Q: The target is an ASCH domain-containing protein from candidate division MSBL1: MDRLFVPLKTEPFQWFRSGKKKWELRGISSQFNRDTVVPSRSVELRKGYNGESIWGIVDCVETFGSLESVVDNLDFRAIIPPTETRGGFLSRAKELLSGYDEFIAFRVLIEDKEK

The starting binder is a nanobody: QVQLQESGGGLVQAGGSLRLSCAASGSTSRFDSMGWYRQAPGKQREFVAISFEDRTLYAGSVKGRFTISRDNAKNTVYLQMNSLEPEDTAVYYCNVLLNYKIYWGQGTQVTVSA

Computed backbone of the complex, before any changes:
């Protein structure tokens, strides 16, 4: 069994690296669902498909039937750090996750880089 | 069916050391990860340390004091806990991941007195 592969655009990758982002949010799919995203599974966060990686584990997993329920239950700044308001998060998340009606959020604990 | 047995808990004075062990039985396959969580009274269970993919990860509060290791031949994970503090008092649970399933031990009590 392999690590959970999480390709990211540059900004989300840097937010994880800096510690501002704790949660990854995805639409439920064959790659990201309750059967594949499980606590203690290793995670590779990769910048794109060919870039650098940071490693961690899945800490906890939540599923949601709407993006509104995501923001009602999780700190949206830990998902998309630049968003300042609930409405700002929802607008951006709805655009990014267009076409999904079920969502999975997982908190990633990042491998610490000692010095 | 996977079963986990923790051992090595007990009472120790602050500054002391303990070594926890967790032996897994019921599978001959190598586990995808093996780790430790803890839960203090009235608090949520929190991550302590995990071994995965020839890597290790520690909670910030234990880094430099705790060392996780594993013996794949024995399907056993260890937690060496040094420089123990009263805030480390908790029930320590091991867990293992095999084929997308997580298994938990029953826990072992660690108590650190001032």
């Amino acid at each position: 069994m392999d690590r959970l592969f999480v390709p990211l655009k540059t900004e989300p990758f840097q937010w994880f690296r800096s510690g501002k982002k704790k949660w990854e949010l995805r639409g439920i799919s064959s790659q990201f669902n309750r059967d594949t995203v499980v606590p203690s599974r290793s995670v590779e966060l990769r910048k794109g498909y060919n870039g650098e990686s940071i490693w961690g584990i899945v800490d906890c997993v939540e599923t949601f039937g709407s993006l509104e329920s995501v923001v009602d239950n999780l700190d949206f700044r830990a998902i998309i750090p630049p968003t300042e308001t609930r409405g700002g998060f929802l607008s951006r998340a709805k655009e990014l996750l267009s076409g999904y009606d079920e969502f999975i959020a997982f908190r990633v604990l990042i491998e610490d880089k000692e010095k | 069916q996977v079963q986990l047995q923790e051992s090595g808990g007990g009472l120790v004075q602050a500054g002391g050391s303990l070594r926890l062990s967790c032996a897994a039985s019921g599978s001959t396959s190598r586990f995808d990860s093996m780790g430790w969580y803890r839960q203090a009274p009235g608090k949520q269970r929190e991550f302590v340390a995990i071994s995965f993919e020839d890597r290790t990860l520690y909670a910030g509060s234990v880094k430099g004091r705790f060392t996780i290791s594993r013996d794949n031949a024995k399907n056993t994970v260890y937690l060496q806990m040094n420089s123990l503090e009263p805030e480390d008092t908790a029930v320590y649970y091991c867990n293992v991941l095999l084929n997308y399933k997580i298994y938990w031990g029953q826990g072992t009590q660690v108590t650190v007195s001032a």

Where do they meet?

A: On target strands carrying Ser40 to Ser42, Trp55 to Ile57 and Leu109, and on nearby loops. The binder uses all three CDR loops and some framework. Numbering is sequential along each chain, not by an antibody scheme. However plausible they sound, all structures and binding effects here are computed, not measured.

Q: With methionine in place of the binder's Leu57 and leucine in place of its Tyr100, is predicted binding tightened or loosened?

A: Tightened, and this mutant becomes the running best. In CDR2, Met57 keeps leucine's contacts with target Ile57, Leu109, Ile110 and Glu111 and adds Gly56, perhaps because its flexible chain fits that largely nonpolar patch. In CDR3, Leu100 keeps target Arg41 but gives up Met1 and Thr36. The binder's Tyr37 also gains a hydrogen bond to target Ser40. Neither swap can be credited alone.

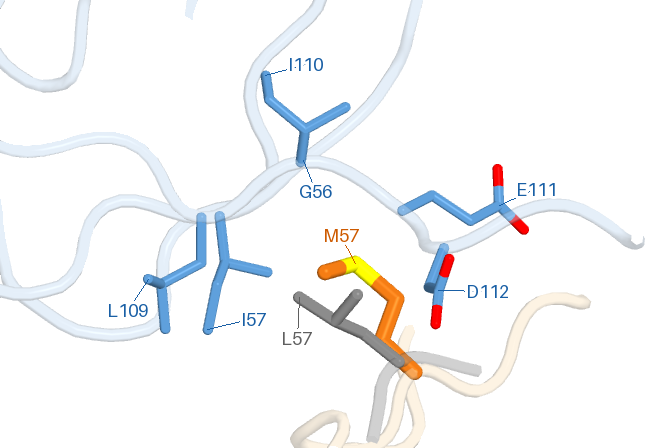
Methionine in place of Leu57 near target Gly56, Ile57 and Leu109, with the old side chain gray, the new one orange and target residues blue. Only one of the repeated predictions is pictured each time, with dashes for its possible hydrogen bonds; a bond that most other predictions lack is treated as absent in the text.

Q: Do proline in place of Ser33 and histidine in place of Leu100 undermine what the running best does well?

A: Yes, severely, the predictions say, leaving no reliable placement. Proline cannot make the hydrogen bond from CDR1's Ser33 to the target's Ser40 backbone, and histidine brings polarity where leucine lay against target Arg41. Either could matter.

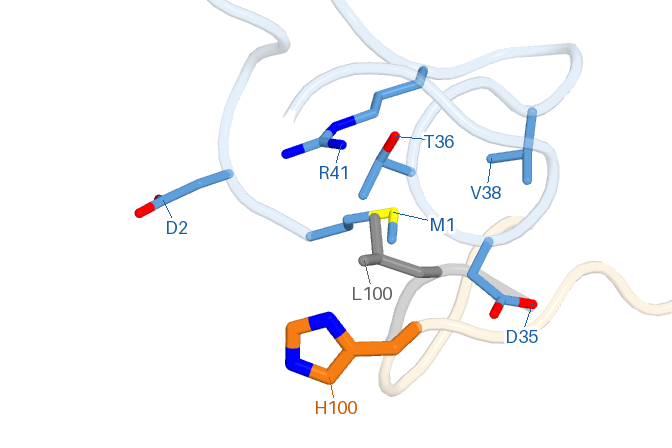
Histidine in place of Leu100, with target Thr36, Val38 and Arg41.

Q: After phenylalanine in place of Leu97 and threonine in place of Ile102, does predicted binding go down?

A: Yes, steeply, and the complex becomes uncertain. These CDR3 residues rested on target Arg41 and Pro39, respectively. A rigid ring may crowd the first contact, while a hydroxyl may suit the second, nonpolar one poorly.

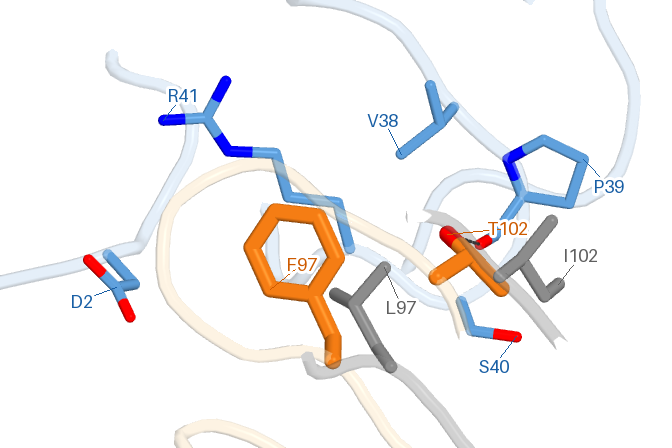
Phenylalanine in place of Leu97 and threonine in place of Ile102, with target Pro39 and Arg41.

Q: Is the mutant with glutamate in place of Asp32 and proline in place of Leu100 better, worse or the same?

A: Predicted to be far worse, with no dependable docking. Glutamate preserves a negative charge that already sat near target Asp2. Proline removes leucine's reach toward target Arg41 and may distort CDR3.

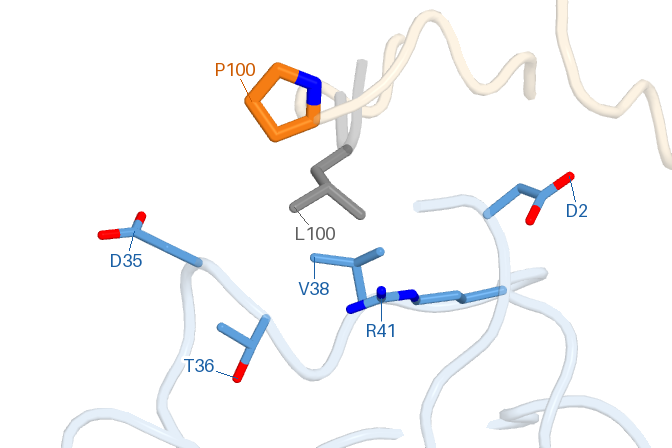
Proline in place of Leu100, with target Asp2, Val38 and Arg41.

Q: Are leucine in place of Ser33 and tryptophan in place of Leu100 predicted to strengthen or weaken binding?

A: To weaken it greatly. Both add bulk, beside target Ser40 and Arg41 respectively, and leucine cannot hydrogen-bond as serine did. Crowding is plausible, but the modelled arrangement is too doubtful to show it.

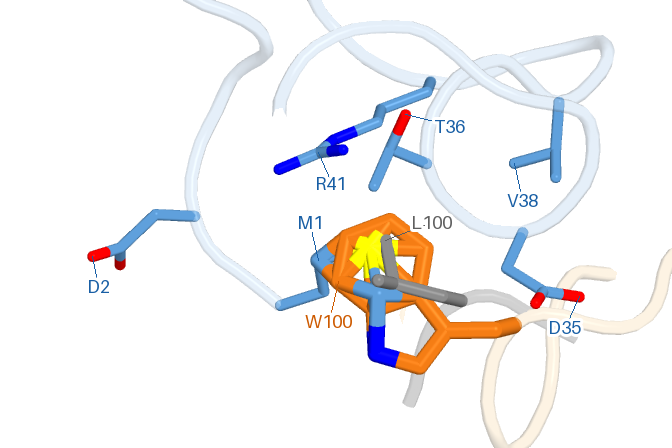
Tryptophan in place of Leu100, with target Met1, Thr36 and Arg41.

Q: Classify leucine in place of Met57 with tryptophan in place of Leu97: affinity-enhancing, affinity-reducing or neutral?

A: Strongly affinity-reducing in the prediction, with no settled position on the target. Leu57 was accommodated in the starting design, so suspicion falls on Trp97, which may be too large against target Arg41.

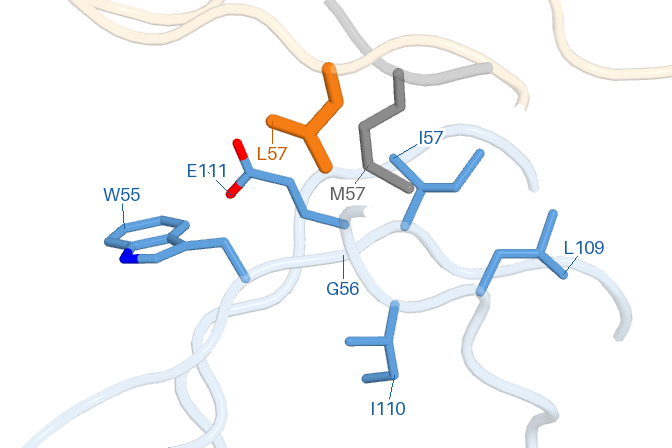
Leucine in place of Met57, with target Gly56, Ile57 and Leu109.

Q: With valine in place of Ile50 and glutamate in place of Leu100, is binding tightened or loosened?

A: Much loosened, by the look of the prediction. Valine shortens a CDR2 side chain that touched target Ser40 and Ile57. Glutamate might pair with target Arg41, but acidic Asp2 and Asp35 also lie nearby on the target, and no trustworthy complex emerges.

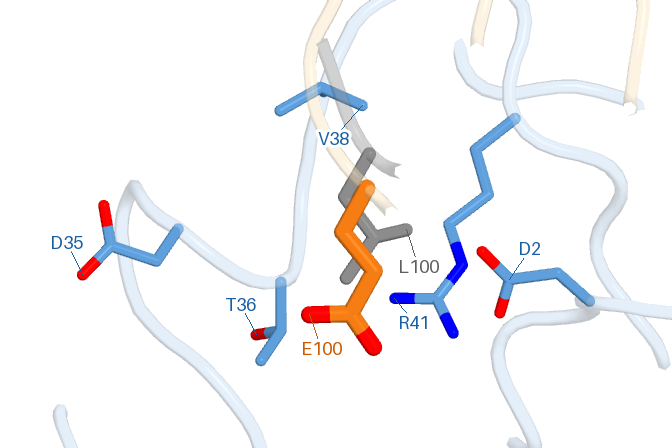
Glutamate in place of Leu100, with target Asp2, Asp35 and Arg41.

Q: Do threonine in place of Arg55 and isoleucine in place of Met57 undermine the running best?

A: Yes, they are expected to undermine it heavily, and its placement becomes unclear. In CDR2, Arg55 lay on target Trp55 and formed a salt bridge with Glu111. Threonine is short and uncharged, while branched isoleucine may fit less easily than methionine against target Ile57.

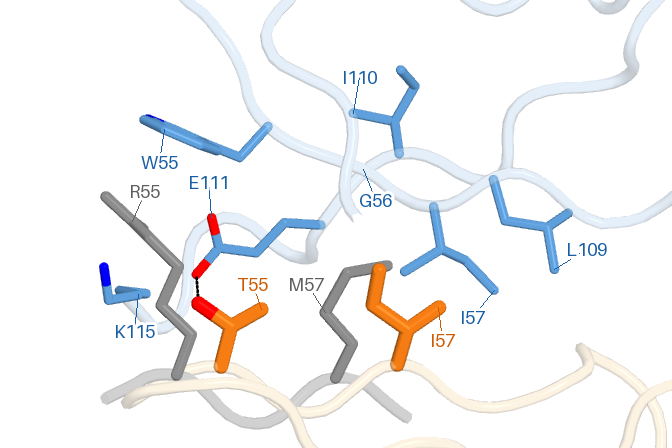
Threonine in place of Arg55 and isoleucine in place of Met57, with target Trp55, Ile57 and Glu111.

Q: After histidine in place of Arg55 and isoleucine in place of Leu97, does predicted binding go down?

A: No, it stays about level, and the running best is unchanged. His55 still touches target Trp55 and trades the Glu111 salt bridge for a hydrogen bond. Ile97 keeps target Arg41 and adds Ser40. Elsewhere, the binder's Phe52 gains target Trp55 and its Ser33 loses its hydrogen bond. The new side chains seem to do much the same jobs.

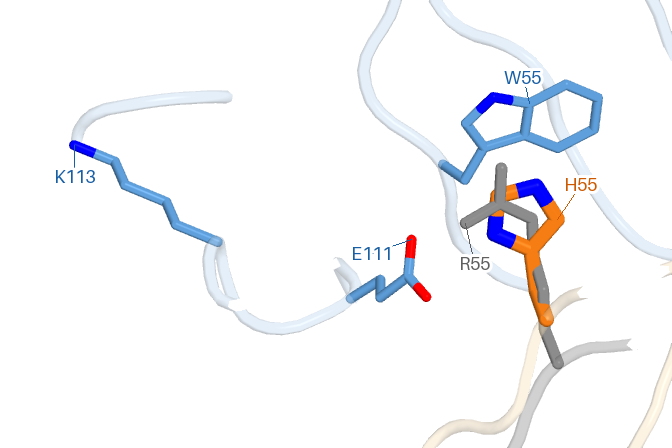
Histidine in place of Arg55, with target Trp55 and Glu111.

Q: Is glutamine in place of Ser33 with threonine in place of Asn95 better, worse or the same?

A: Worse, as computed, and without a convincing fit. Ser33 and CDR3's Asn95 both hydrogen-bonded to target Ser40. The replacements are polar too, but hydrogen bonds depend on geometry: glutamine may be too long and threonine too short.

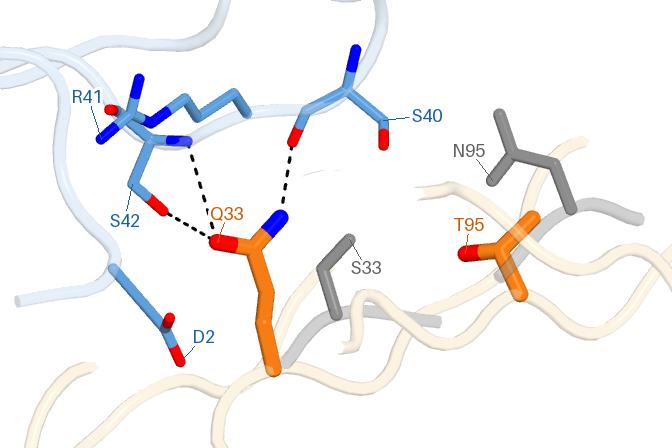
Glutamine in place of Ser33 and threonine in place of Asn95, with target Ser40 and Arg41.

Q: Are histidine in place of Phe52 and serine in place of Asn95 predicted to strengthen or weaken binding?

A: To weaken it. Phe52 covered target Ser42 and Ile57, whereas smaller, more polar histidine keeps only Ser42. Ser95 only grazes target Ser40, losing asparagine's hydrogen bond. Both losses may contribute.

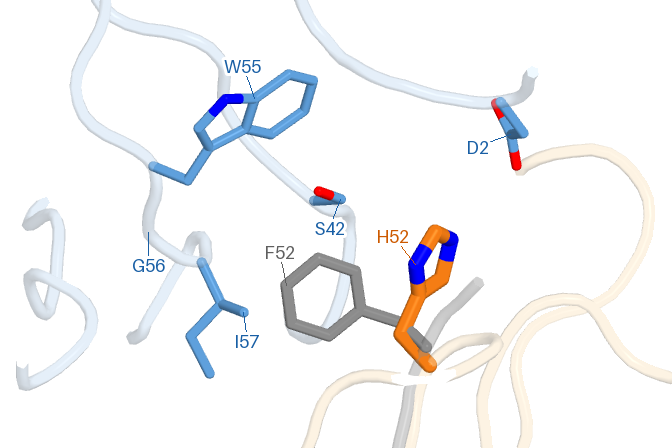
Histidine in place of Phe52, with target Ser42 and Ile57.

Q: How would you classify the effect on affinity of isoleucine in place of Arg55 with tyrosine in place of Leu100?

A: A large predicted reduction, with the binding geometry unresolved. Tyr100 sat against target Arg41 in the starting design, so Ile55 is the likelier problem. It can offer target Glu111 neither a charge nor a hydrogen bond.

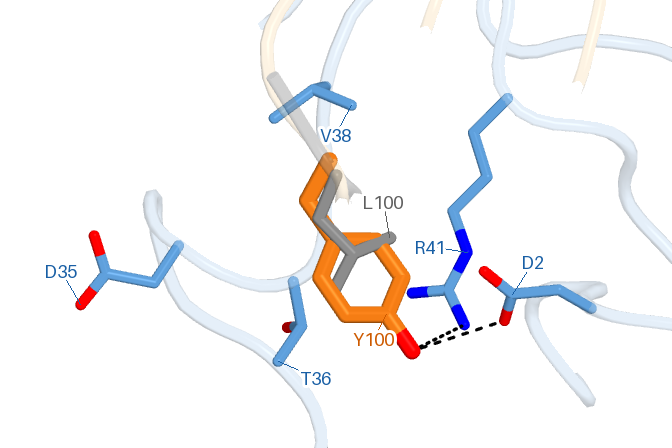
Tyrosine in place of Leu100, with target Thr36, Val38 and Arg41.

Q: With lysine in place of Asp32 and tyrosine in place of Leu100, is predicted binding tightened or loosened?

A: Sharply loosened. Lysine should relieve the repulsion from target Asp2, and tyrosine has fitted beside target Arg41 before, yet no credible complex forms. The contacts don't explain this.

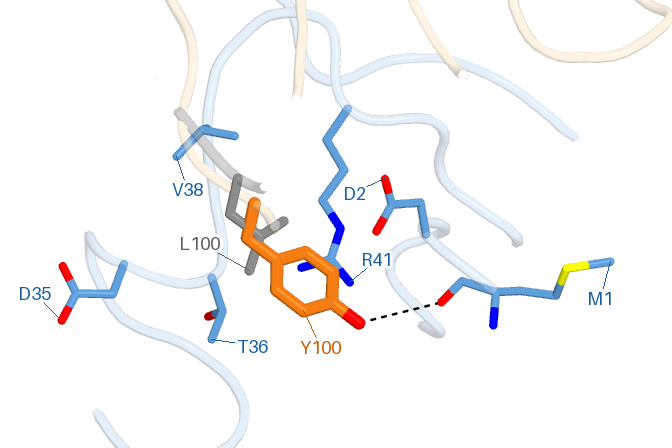
Tyrosine in place of Leu100, with target Met1, Asp2 and Arg41.

Q: Do alanine in place of Ser33 and valine in place of Ile102 undermine the running best?

A: No, they are predicted to build on it, and this becomes the running best. Ala33 only brushes target Ser40, so serine's hydrogen bond appears dispensable, and small size may matter more. Val102 contacts target Val38 instead of Pro39, still a nonpolar pairing. The binder's Arg55 gains a hydrogen bond to target Ser42, while its Ile50 loses target Ile57 and its Met57 loses Gly56. Which swap helps is unresolved.

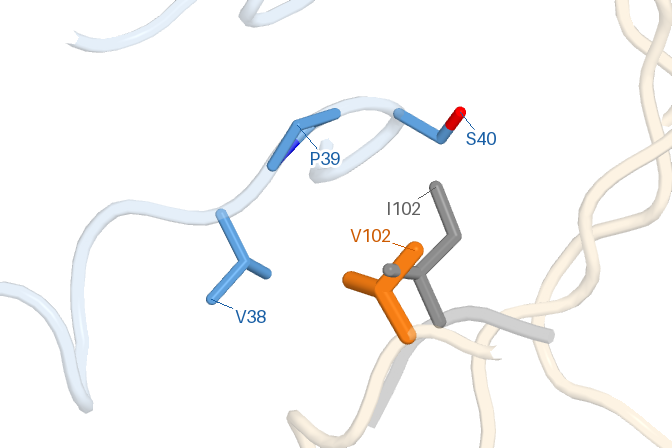
Valine in place of Ile102, with target Val38 and Pro39.

Q: After serine in place of Phe52 and phenylalanine in place of Leu100, does predicted binding go down?

A: Yes, it does. Phe52 touched target Met1, Ser42 and Ile57, but serine scarcely reaches Ser42. Phe100 keeps target Arg41 and adds Met1. Some CDR2 packing returns, but the binder's Tyr37 and Arg55 lose their hydrogen bonds to target Ser40 and Ser42. Losing the Phe52 ring plausibly outweighs the gains.

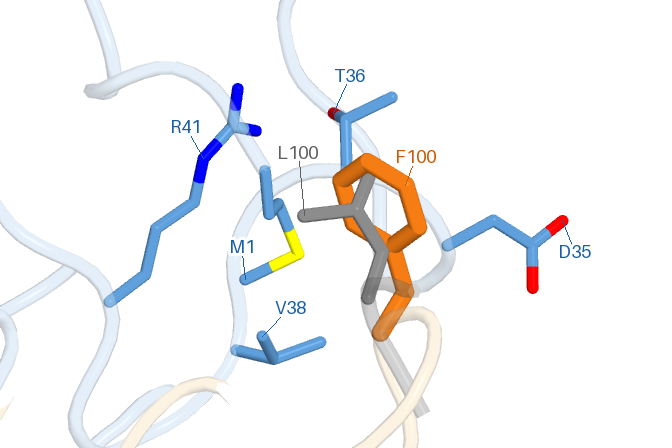
Phenylalanine in place of Leu100, with target Met1 and Arg41.

Q: Is isoleucine in place of Arg30 with threonine in place of Glu53 better, worse or the same?

A: Better in the prediction, making it the running best. The swaps remove a charge each from CDR1 and CDR2, but neither position touches the target consistently, before or after. The contacts leave the gain unexplained.

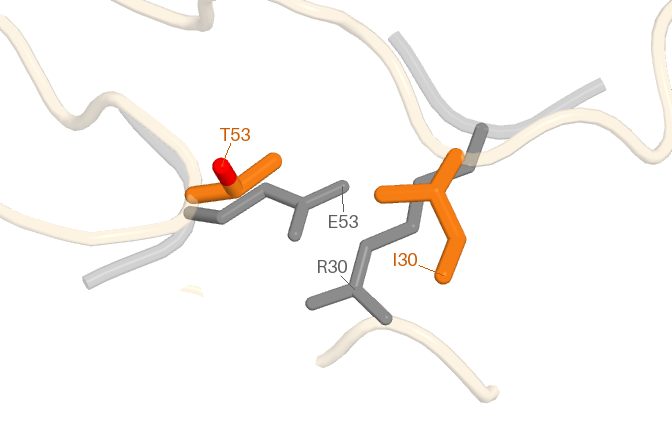
Isoleucine in place of Arg30 and threonine in place of Glu53, with no target residue close enough to draw.

Q: Are glycine in place of Leu97 and glutamate in place of Leu100 predicted to strengthen or weaken binding?

A: To weaken it drastically, with no firm placement left. Both leucines lay against target Arg41, whose long side chain offers nonpolar surface as well as charge. Glycine removes packing and may loosen the loop, and glutamate apparently does not compensate.

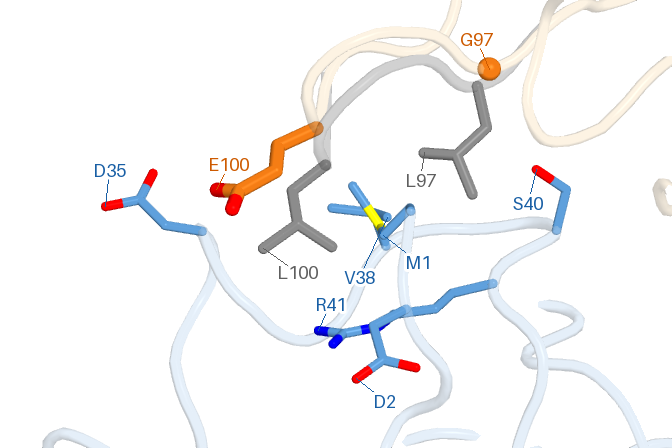
Glycine in place of Leu97 and glutamate in place of Leu100, with target Asp35, Ser40 and Arg41.

Q: Which design is best overall?

A: The one carrying Ile30, Ala33, Thr53, Met57, Leu100 and Val102. Its interface is confidently modelled, and its predicted binding is far better than the starting design's: QVQLQESGGGLVQAGGSLRLSCAASGSTSIFDAMGWYRQAPGKQREFVAISFTDRTMYAGSVKGRFTISRDNAKNTVYLQMNSLEPEDTAVYYCNVLLNLKVYWGQGTQVTVSA

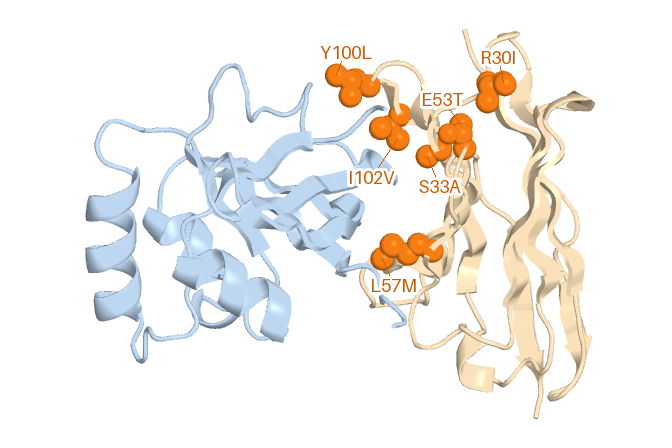
The final complex, with the target pale blue, the binder pale orange and side chains that differ from the start as orange spheres.

Q: What does this target want from a binder?

A: The predictions favor nonpolar cover with a few well-placed polar partners. The binder's Phe47, Phe52 and Met57 cover target Ile57, with Phe47 and Met57 also reaching Leu109. Its Leu97 and Leu100 rest on target Arg41, its Val102 on Val38 and its Trp104 on Pro39. Its Tyr37 and Asn95 hydrogen-bond to target Ser40, with Ile50 packed alongside, and its Arg55 and Lys63 form salt bridges with target Glu111 and Asp112.

On the binder, they favor a small residue at 33, a nonpolar ring at 52, a long hydrogen-bond donor or histidine at 55, asparagine at 95 and medium aliphatic side chains at 97 and 100. They disfavor bulk or proline at 33, smaller polar residues at 52 and 95, threonine or isoleucine at 55, rings or glycine at 97, and glutamate or proline at 100. Because the swaps all come in pairs, each preference remains an inference.